# Designing a nanobody against a Listeria grayi ArsR-family transcriptional regulator

Target: MDNLSALSKKRLLTFFQALADPIRLDIFLCLLEEKQRRVTENKYHISKSTLSHHIKVLKNAKLIAVQKEGTTHIYSIHPDFKANRELLFTVLKGREETLYEE

Starting nanobody, numbered sequentially like the target: QVQLVETGGGLVQAGGSLRLSCATSGFDFYFRLVGWYRQAPGKERELVASILGDGSTKYADSVKGRFTISRDNAKNTISLEMNSLKPDDTAVYYCNIRSLAHPGYQNWGQGTQVTVSS

Backbone model:
């Protein structure tokens, strides 16, 4: 089974719980559009330790992957989620009307 | 980084046709809402047509049946085929790309003038 619709209820709850935070949701949504990117605590006005907690939650839920390059961490969408992007498209399509309202 | 270049505008007589094209680079269309907007002098910019990653489309009532939006993923282009043009279609037409995933992220082209003479 290669998509979110085939996931157990426990796995599905883990996904939603990981994204049930404004900062974690923003991090994840930004990564959907780029192959990889940097994320810093300054954007969100939080401490480095708080950012590390958010990143750990997203990693443990297999929503993002992290790679260290020198002193910098590079983030991307986890391969397991990438294969299931159609479900997320369906959810995000519901936001279409809000984009026209600007 | 992301570049949007509109072409195909110009002067045409009423009843005529034009095909606008928007060349794009640097992104994946799947999570994007792509559209054409227009702005006539003294009016607010308005949606003309849009297309989503799944191919579904939306049109302003004033252009339904006359305009067709399409995209070519192989060429990274977005097109607006405009038929049965009316003087009221005269405006600057803009290509726009918006993120479904990150609503504040969007890009605009520079615009191309379309003038329909009676």
């Amino acid at each position: 089974m290669d998509n979110l619709s085939a996931l157990s209820k426990k796995r599905l709850l883990t996904f939603f719980q990981a994204l049930a935070d404004p900062i974690r949701l923003d991090i994840f949504l930004c990564l959907l559009e780029e192959k990889q990117r940097r994320v810093t605590e300054n954007k969100y006005h939080i401490s480095k330790s708080t950012l590390s907690h958010h990143i750990k939650v997203l990693k443990n839920a297999k929503l993002i992957a992290v790679q260290k390059e020198g002193t910098t961490h590079i983030y991307s969408i986890h391969p397991d989620f990438k294969a299931n992007r159609e479900l997320l498209f369906t959810v995000l399509k519901g936001r279409e009307e809000t984009l026209y309202e600007e | 980084q992301v570049q949007l270049v509109e072409t195909g505008g110009g002067l045409v007589q009423a009843g005529g046709s034009l095909r606008l094209s928007c060349a794009t680079s640097g992104f994946d269309f799947y999570f994007r809402l792509v559209g054409w907007y227009r702005q006539a002098p003294g009016k607010e910019r308005e949606l003309v047509a849009s297309i989503l990653g799944d191919g579904s489309t939306k049109y302003a009532d004033s252009v339904k049946g006359r305009f067709t939006i399409s995209r070519d993923n192989a060429k990274n282009t977005i097109s607006l085929e405009m038929n049965s043009l009316k003087p009221d279609d005269t405006a600057v037409y803009y290509c726009n790309i918006r993120s479904l995933a990150h609503p504040g992220y969007q890009n605009w082209g520079q615009g191309t003038q379309v003038t329909v003479s009676s």

All structures and effects on binding here are computed, not measured.

## Design 1

How do the nanobody mutations R32P and L100S affect the starting design?

They are expected to reduce affinity. In CDR1, R32 only grazes target E33, but CDR3's L100 rests against target F89 and L92. The mutant has no reliable pose, perhaps because serine gives up that hydrophobic contact or proline distorts CDR1.

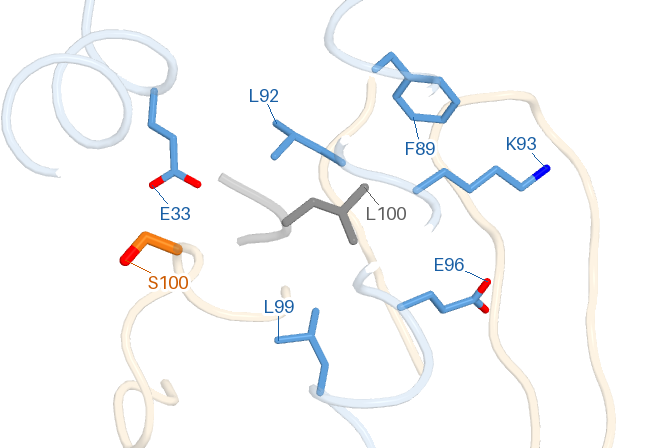
L100S overlaid on the earlier pose near target F89 and L92, with the old side chain gray, the new orange and target residues blue. Here and below, any dashes link polar atoms that lie close in one sampled model; some don't hold up in repeat predictions, and the text doesn't count them.

## Design 2

What about R32Y with L100N?

This pair is predicted to be deleterious, and its binding mode is uncertain. Polar asparagine may suit target F89 and L92 poorly, though tyrosine's effect cannot be separated out.

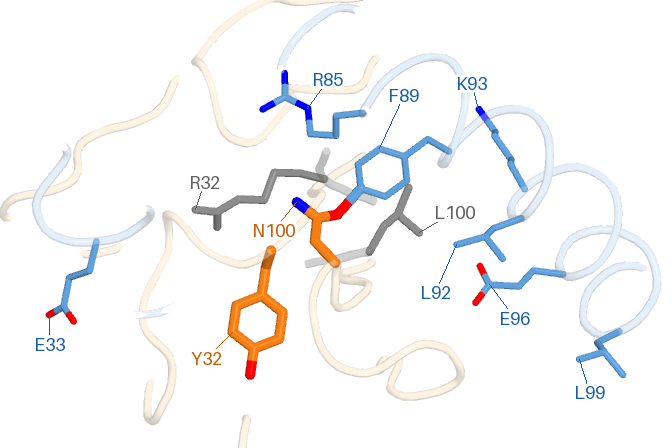
L100N and R32Y with target E33, F89 and L92.

## Design 3

How does Y30F, S50P and R98G fare?

It underperforms in silico, with no dependable pose. Proline cannot keep S50's hydrogen bond from CDR2 to target Y100, and glycine forfeits R98's salt bridge from CDR3 to target E102. Phenylalanine keeps the ring that CDR1's Y30 lays against target R85 and F89, so seems the mildest change.

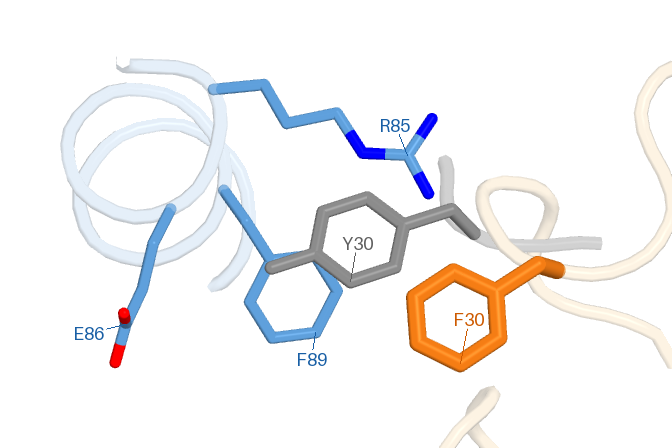
Y30F overlaid on the earlier pose near target R85 and F89.

## Design 4

What does R98S do alone?

It is predicted to destabilize the complex. Besides pairing with target E102, R98 lies against target L99 and hydrogen-bonds to its backbone. No convincing pose remains, suggesting that arginine's reach and charge matter.

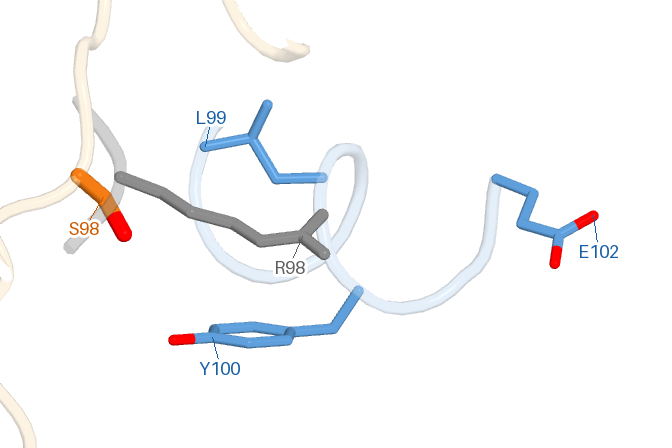
R98S with target L99, Y100 and E102.

## Design 5

What follows from R32Y, G53L and D54E?

The combination is computed to be unfavorable, leaving the docking unresolved. In CDR2, G53 skims target F89, while D54 touches it and pairs with target K93. Leucine might crowd this spot, or the longer glutamate might misplace the charge.

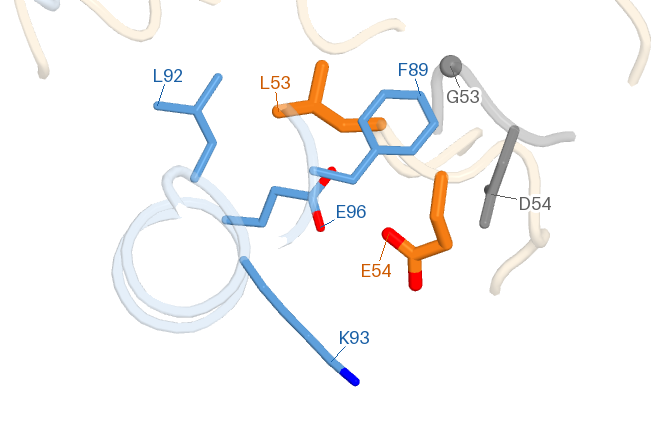
D54E and G53L with target F89 and K93.

## Design 6

How do R32W, D54E and A101L compare with the incumbent?

Together they underperform in silico. CDR3's A101 contacts target L29, and its backbone bonds to target R95. Every side chain here grows, but without a trustworthy pose, no particular clash can be blamed.

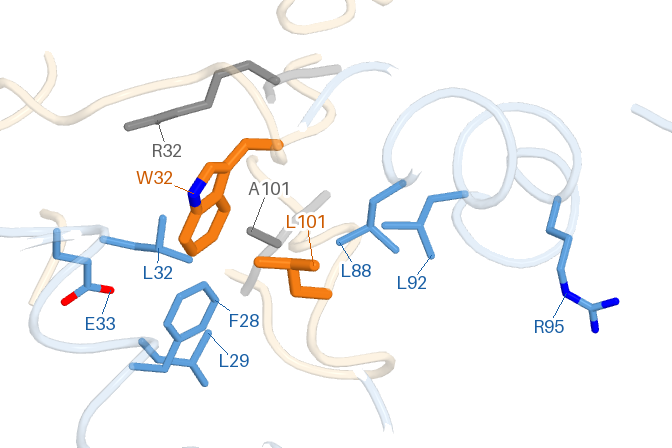
A101L and R32W with target L29, E33 and R95.

## Design 7

What happens with D54E, R98D and A101I?

Affinity is expected to fall, and no clear pose emerges. Aspartate replaces the positive partner of target E102 with a like charge, a plausible cause that obscures the other mutations' effects.

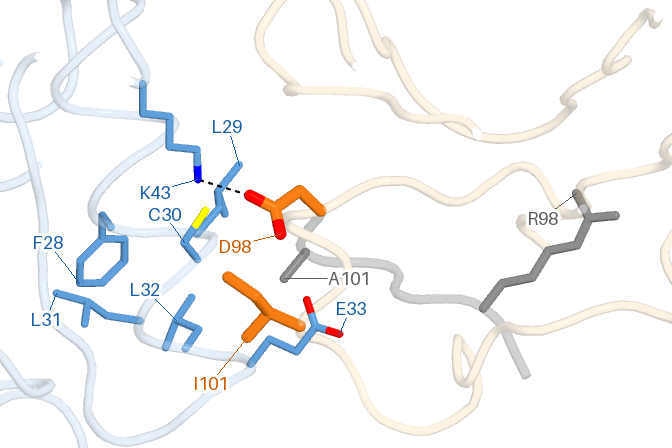
A101I and R98D with target L29, L32 and E33.

## Design 8

What is the effect of D28N, R32L and L100F?

It is predicted to be deleterious. Asparagine removes the charge behind D28's salt bridge from CDR1 to target R85, and phenylalanine may be too bulky where L100 meets target F89 and L92. The mutant's placement is too uncertain to check.

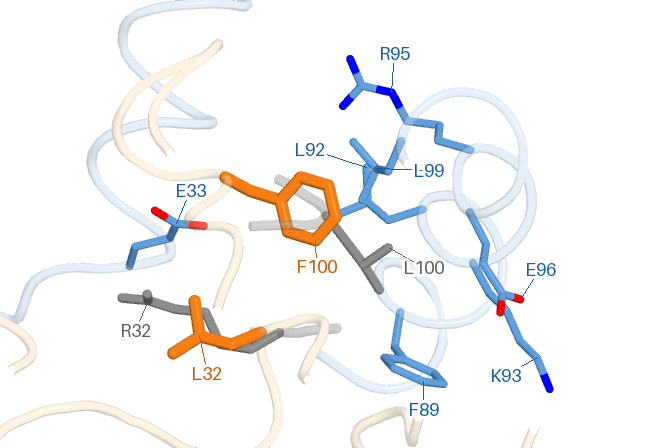
L100F and R32L overlaid on the earlier pose near target E33, F89 and L92.

## Design 9

How does D28P with R98K perform?

This design is computed to be unfavorable and lacks a settled pose. Proline abandons the salt bridge to target R85. Lysine stays positive but may not reproduce arginine's hydrogen bonding around target L99 and E102.

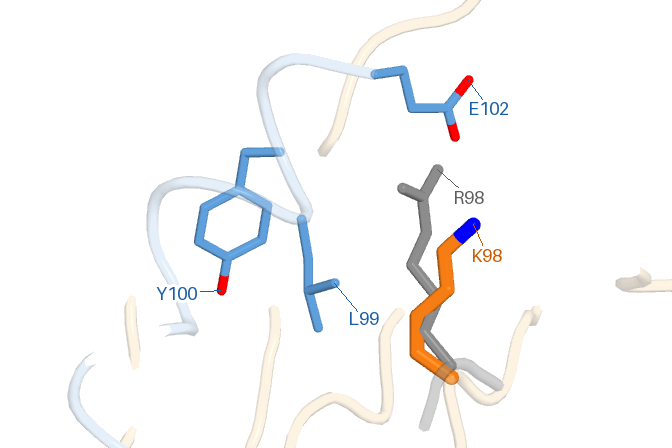
R98K overlaid on the earlier pose near target L99 and E102.

## Design 10

What do F31W, K58I and L100E bring?

They are predicted to destabilize the complex, whose geometry becomes doubtful. CDR1's F31 nestles among target L32, R85, L88, F89 and L92, where tryptophan may not fit. Isoleucine drops K58's salt bridge from CDR2 to target E97, and glutamate brings charge to L100's hydrophobic site.

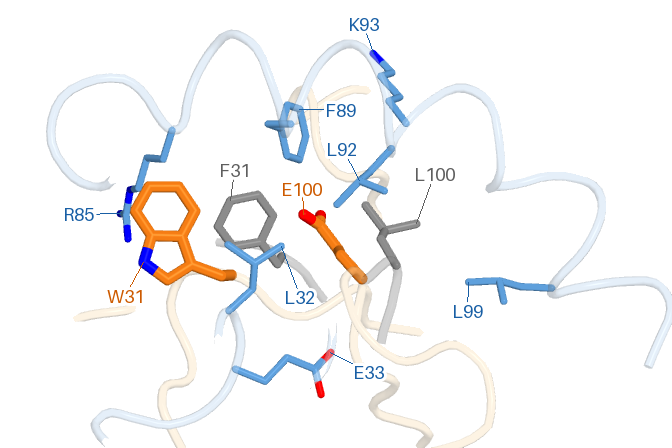
F31W and L100E overlaid on the earlier pose near target L32, F89 and L92.

## Design 11

And F31L, D54N and Y105S?

These are expected to reduce affinity, with no reliable pose. Leucine may underfill F31's site, and asparagine cannot form a salt bridge with target K93. CDR3's Y105 only brushes target E33, making it a less obvious cause.

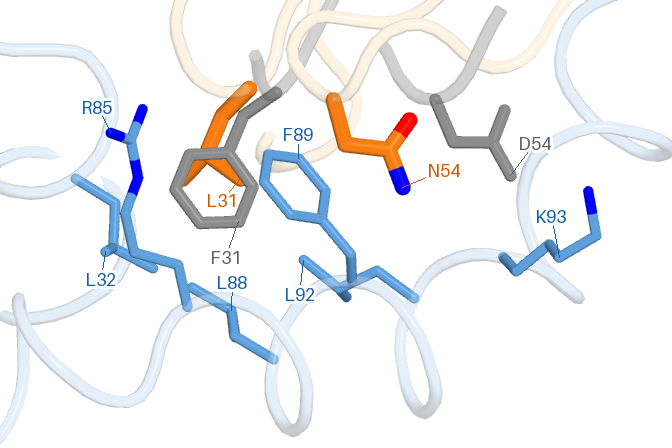
F31L and D54N with target L88, F89, L92 and K93.

## Design 12

Where do F31G, L52E and S99V lead?

The design underperforms in silico and cannot be placed with confidence. Glycine removes F31's ring, and valine loses S99's hydrogen bond from CDR3 to target E33. CDR2's L52 lies against target K93 and E96, and the latter could repel glutamate.

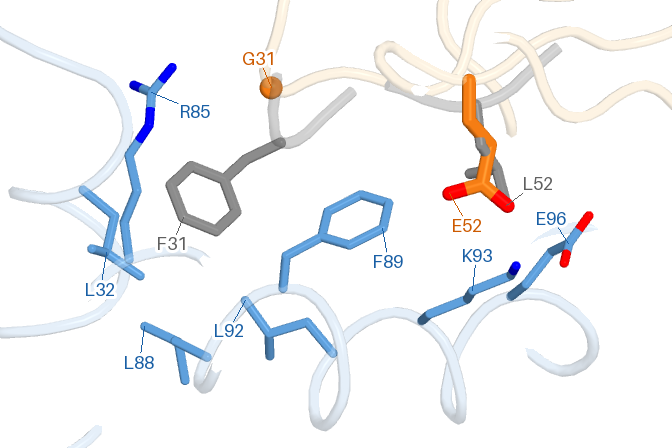
F31G and L52E overlaid on the earlier pose near target F89, L92 and E96.

## Design 13

What does R32F do alone?

It is expected to enhance affinity greatly, and this design becomes the incumbent. Phenylalanine packs against target E33, which arginine hardly reached. Nanobody G26 gains a backbone hydrogen bond with target K35, F27 meets target E34, and L100 leans on target R95. The ring may help seat CDR1 along this target loop. Earlier substitutions here all came with other mutations, so their own effects remain unknown.

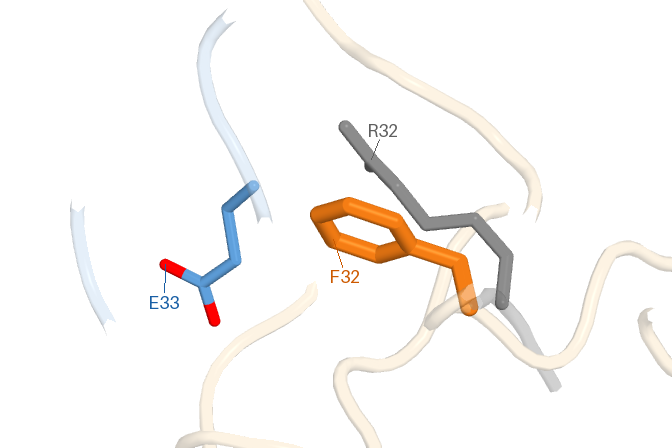
R32F with target E33.

## Design 14

What happens when F27L and A101I are added?

The pair is predicted to be beneficial and is carried forward. Isoleucine keeps alanine's contacts with target L29, E33 and R95 and adds target L32, plausibly filling hydrophobic space. In CDR1, L27 only grazes target E33, E34 and K35, where F27 pressed against E34.

Nanobody D28 gains a salt bridge to target K82 and N76 meets target K35, while H102 loses its hydrogen bond to target D26. Neither mutation earns sole credit, but design 7 evidently did not rule out A101I.

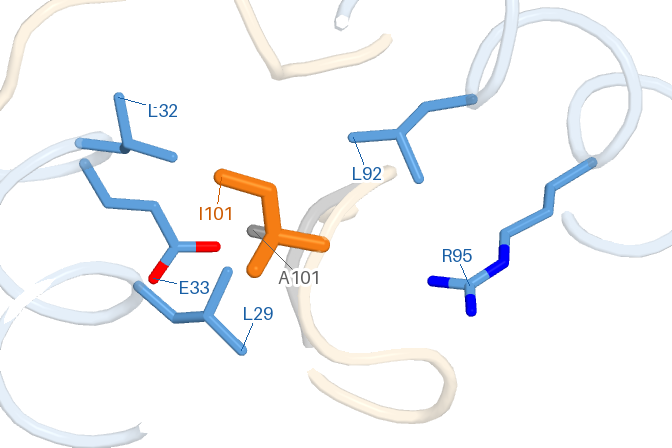
A101I with target L29, L32 and E33.

## Design 15

How do D28S, Y30W and L52F change the incumbent?

They are computed to be strongly unfavorable, so the incumbent stays. Serine cannot keep D28's salt bridges to target K82 and R85. Larger rings might also fit poorly against target R85 and F89 (W30) or K93 and E96 (F52), but there is no dependable pose to tell.

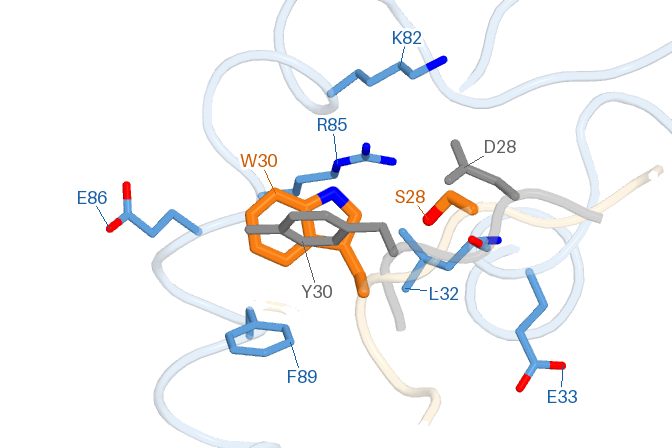
D28S and Y30W overlaid on the earlier pose near target K82, R85 and F89.

## Design 16

What results from L33K, V34L and L52Y?

This design outperforms the incumbent in silico and replaces it. In CDR1, K33 trades leucine's packing on target L99 and Y100 for salt bridges with target E96 and E102, while position 34 has no steady target contact before or after. Y52 keeps leucine's contacts, reaches target F89 and hydrogen-bonds to target E96.

In the framework, Y37 now bonds to target E102 and N73 to target K35, while nanobody L47 and S50 let go of target Y100. Better pairing with the glutamates may outweigh those losses, though no mutation is isolated.

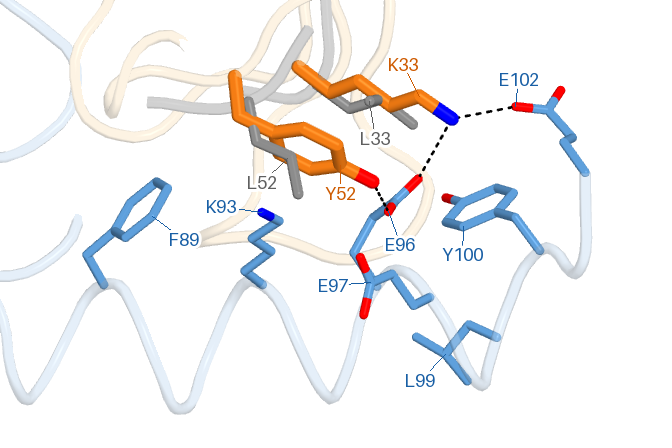
L52Y and L33K with target F89, E96 and E102.

## What the predictions favor

The best design carries F27L, R32F, L33K, V34L, L52Y and A101I. It far outperforms the start in silico, with a confidently modelled interface.

Final nanobody: QVQLVETGGGLVQAGGSLRLSCATSGLDFYFFKLGWYRQAPGKERELVASIYGDGSTKYADSVKGRFTISRDNAKNTISLEMNSLKPDDTAVYYCNIRSLIHPGYQNWGQGTQVTVSS

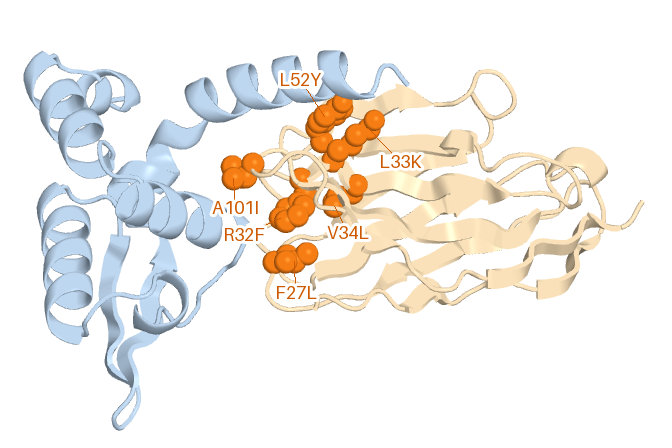
The final complex, target pale blue and nanobody pale orange, with mutated side chains as orange spheres.

The predictions favor a hydrophobic center: nanobody Y30, F31, L100 and I101 covering target L29, L32, L88, F89 and L92. A phenylalanine at nanobody position 32, against target E33, is the clearest single gain.

Around that center, they favor complementary charges. Nanobody D28 faces target K82 and R85, D54 faces K93, K58 faces E97, and K33 and R98 face E96 and E102. Nanobody Y52 offers target E96 both a ring and a hydroxyl.

Avoid shrinking nanobody R98 to serine, the only isolated loss. Removing the charge at nanobody positions 28 or 54, resizing F31 or making L100 polar also looks unfavorable, though that evidence comes only from combined mutations.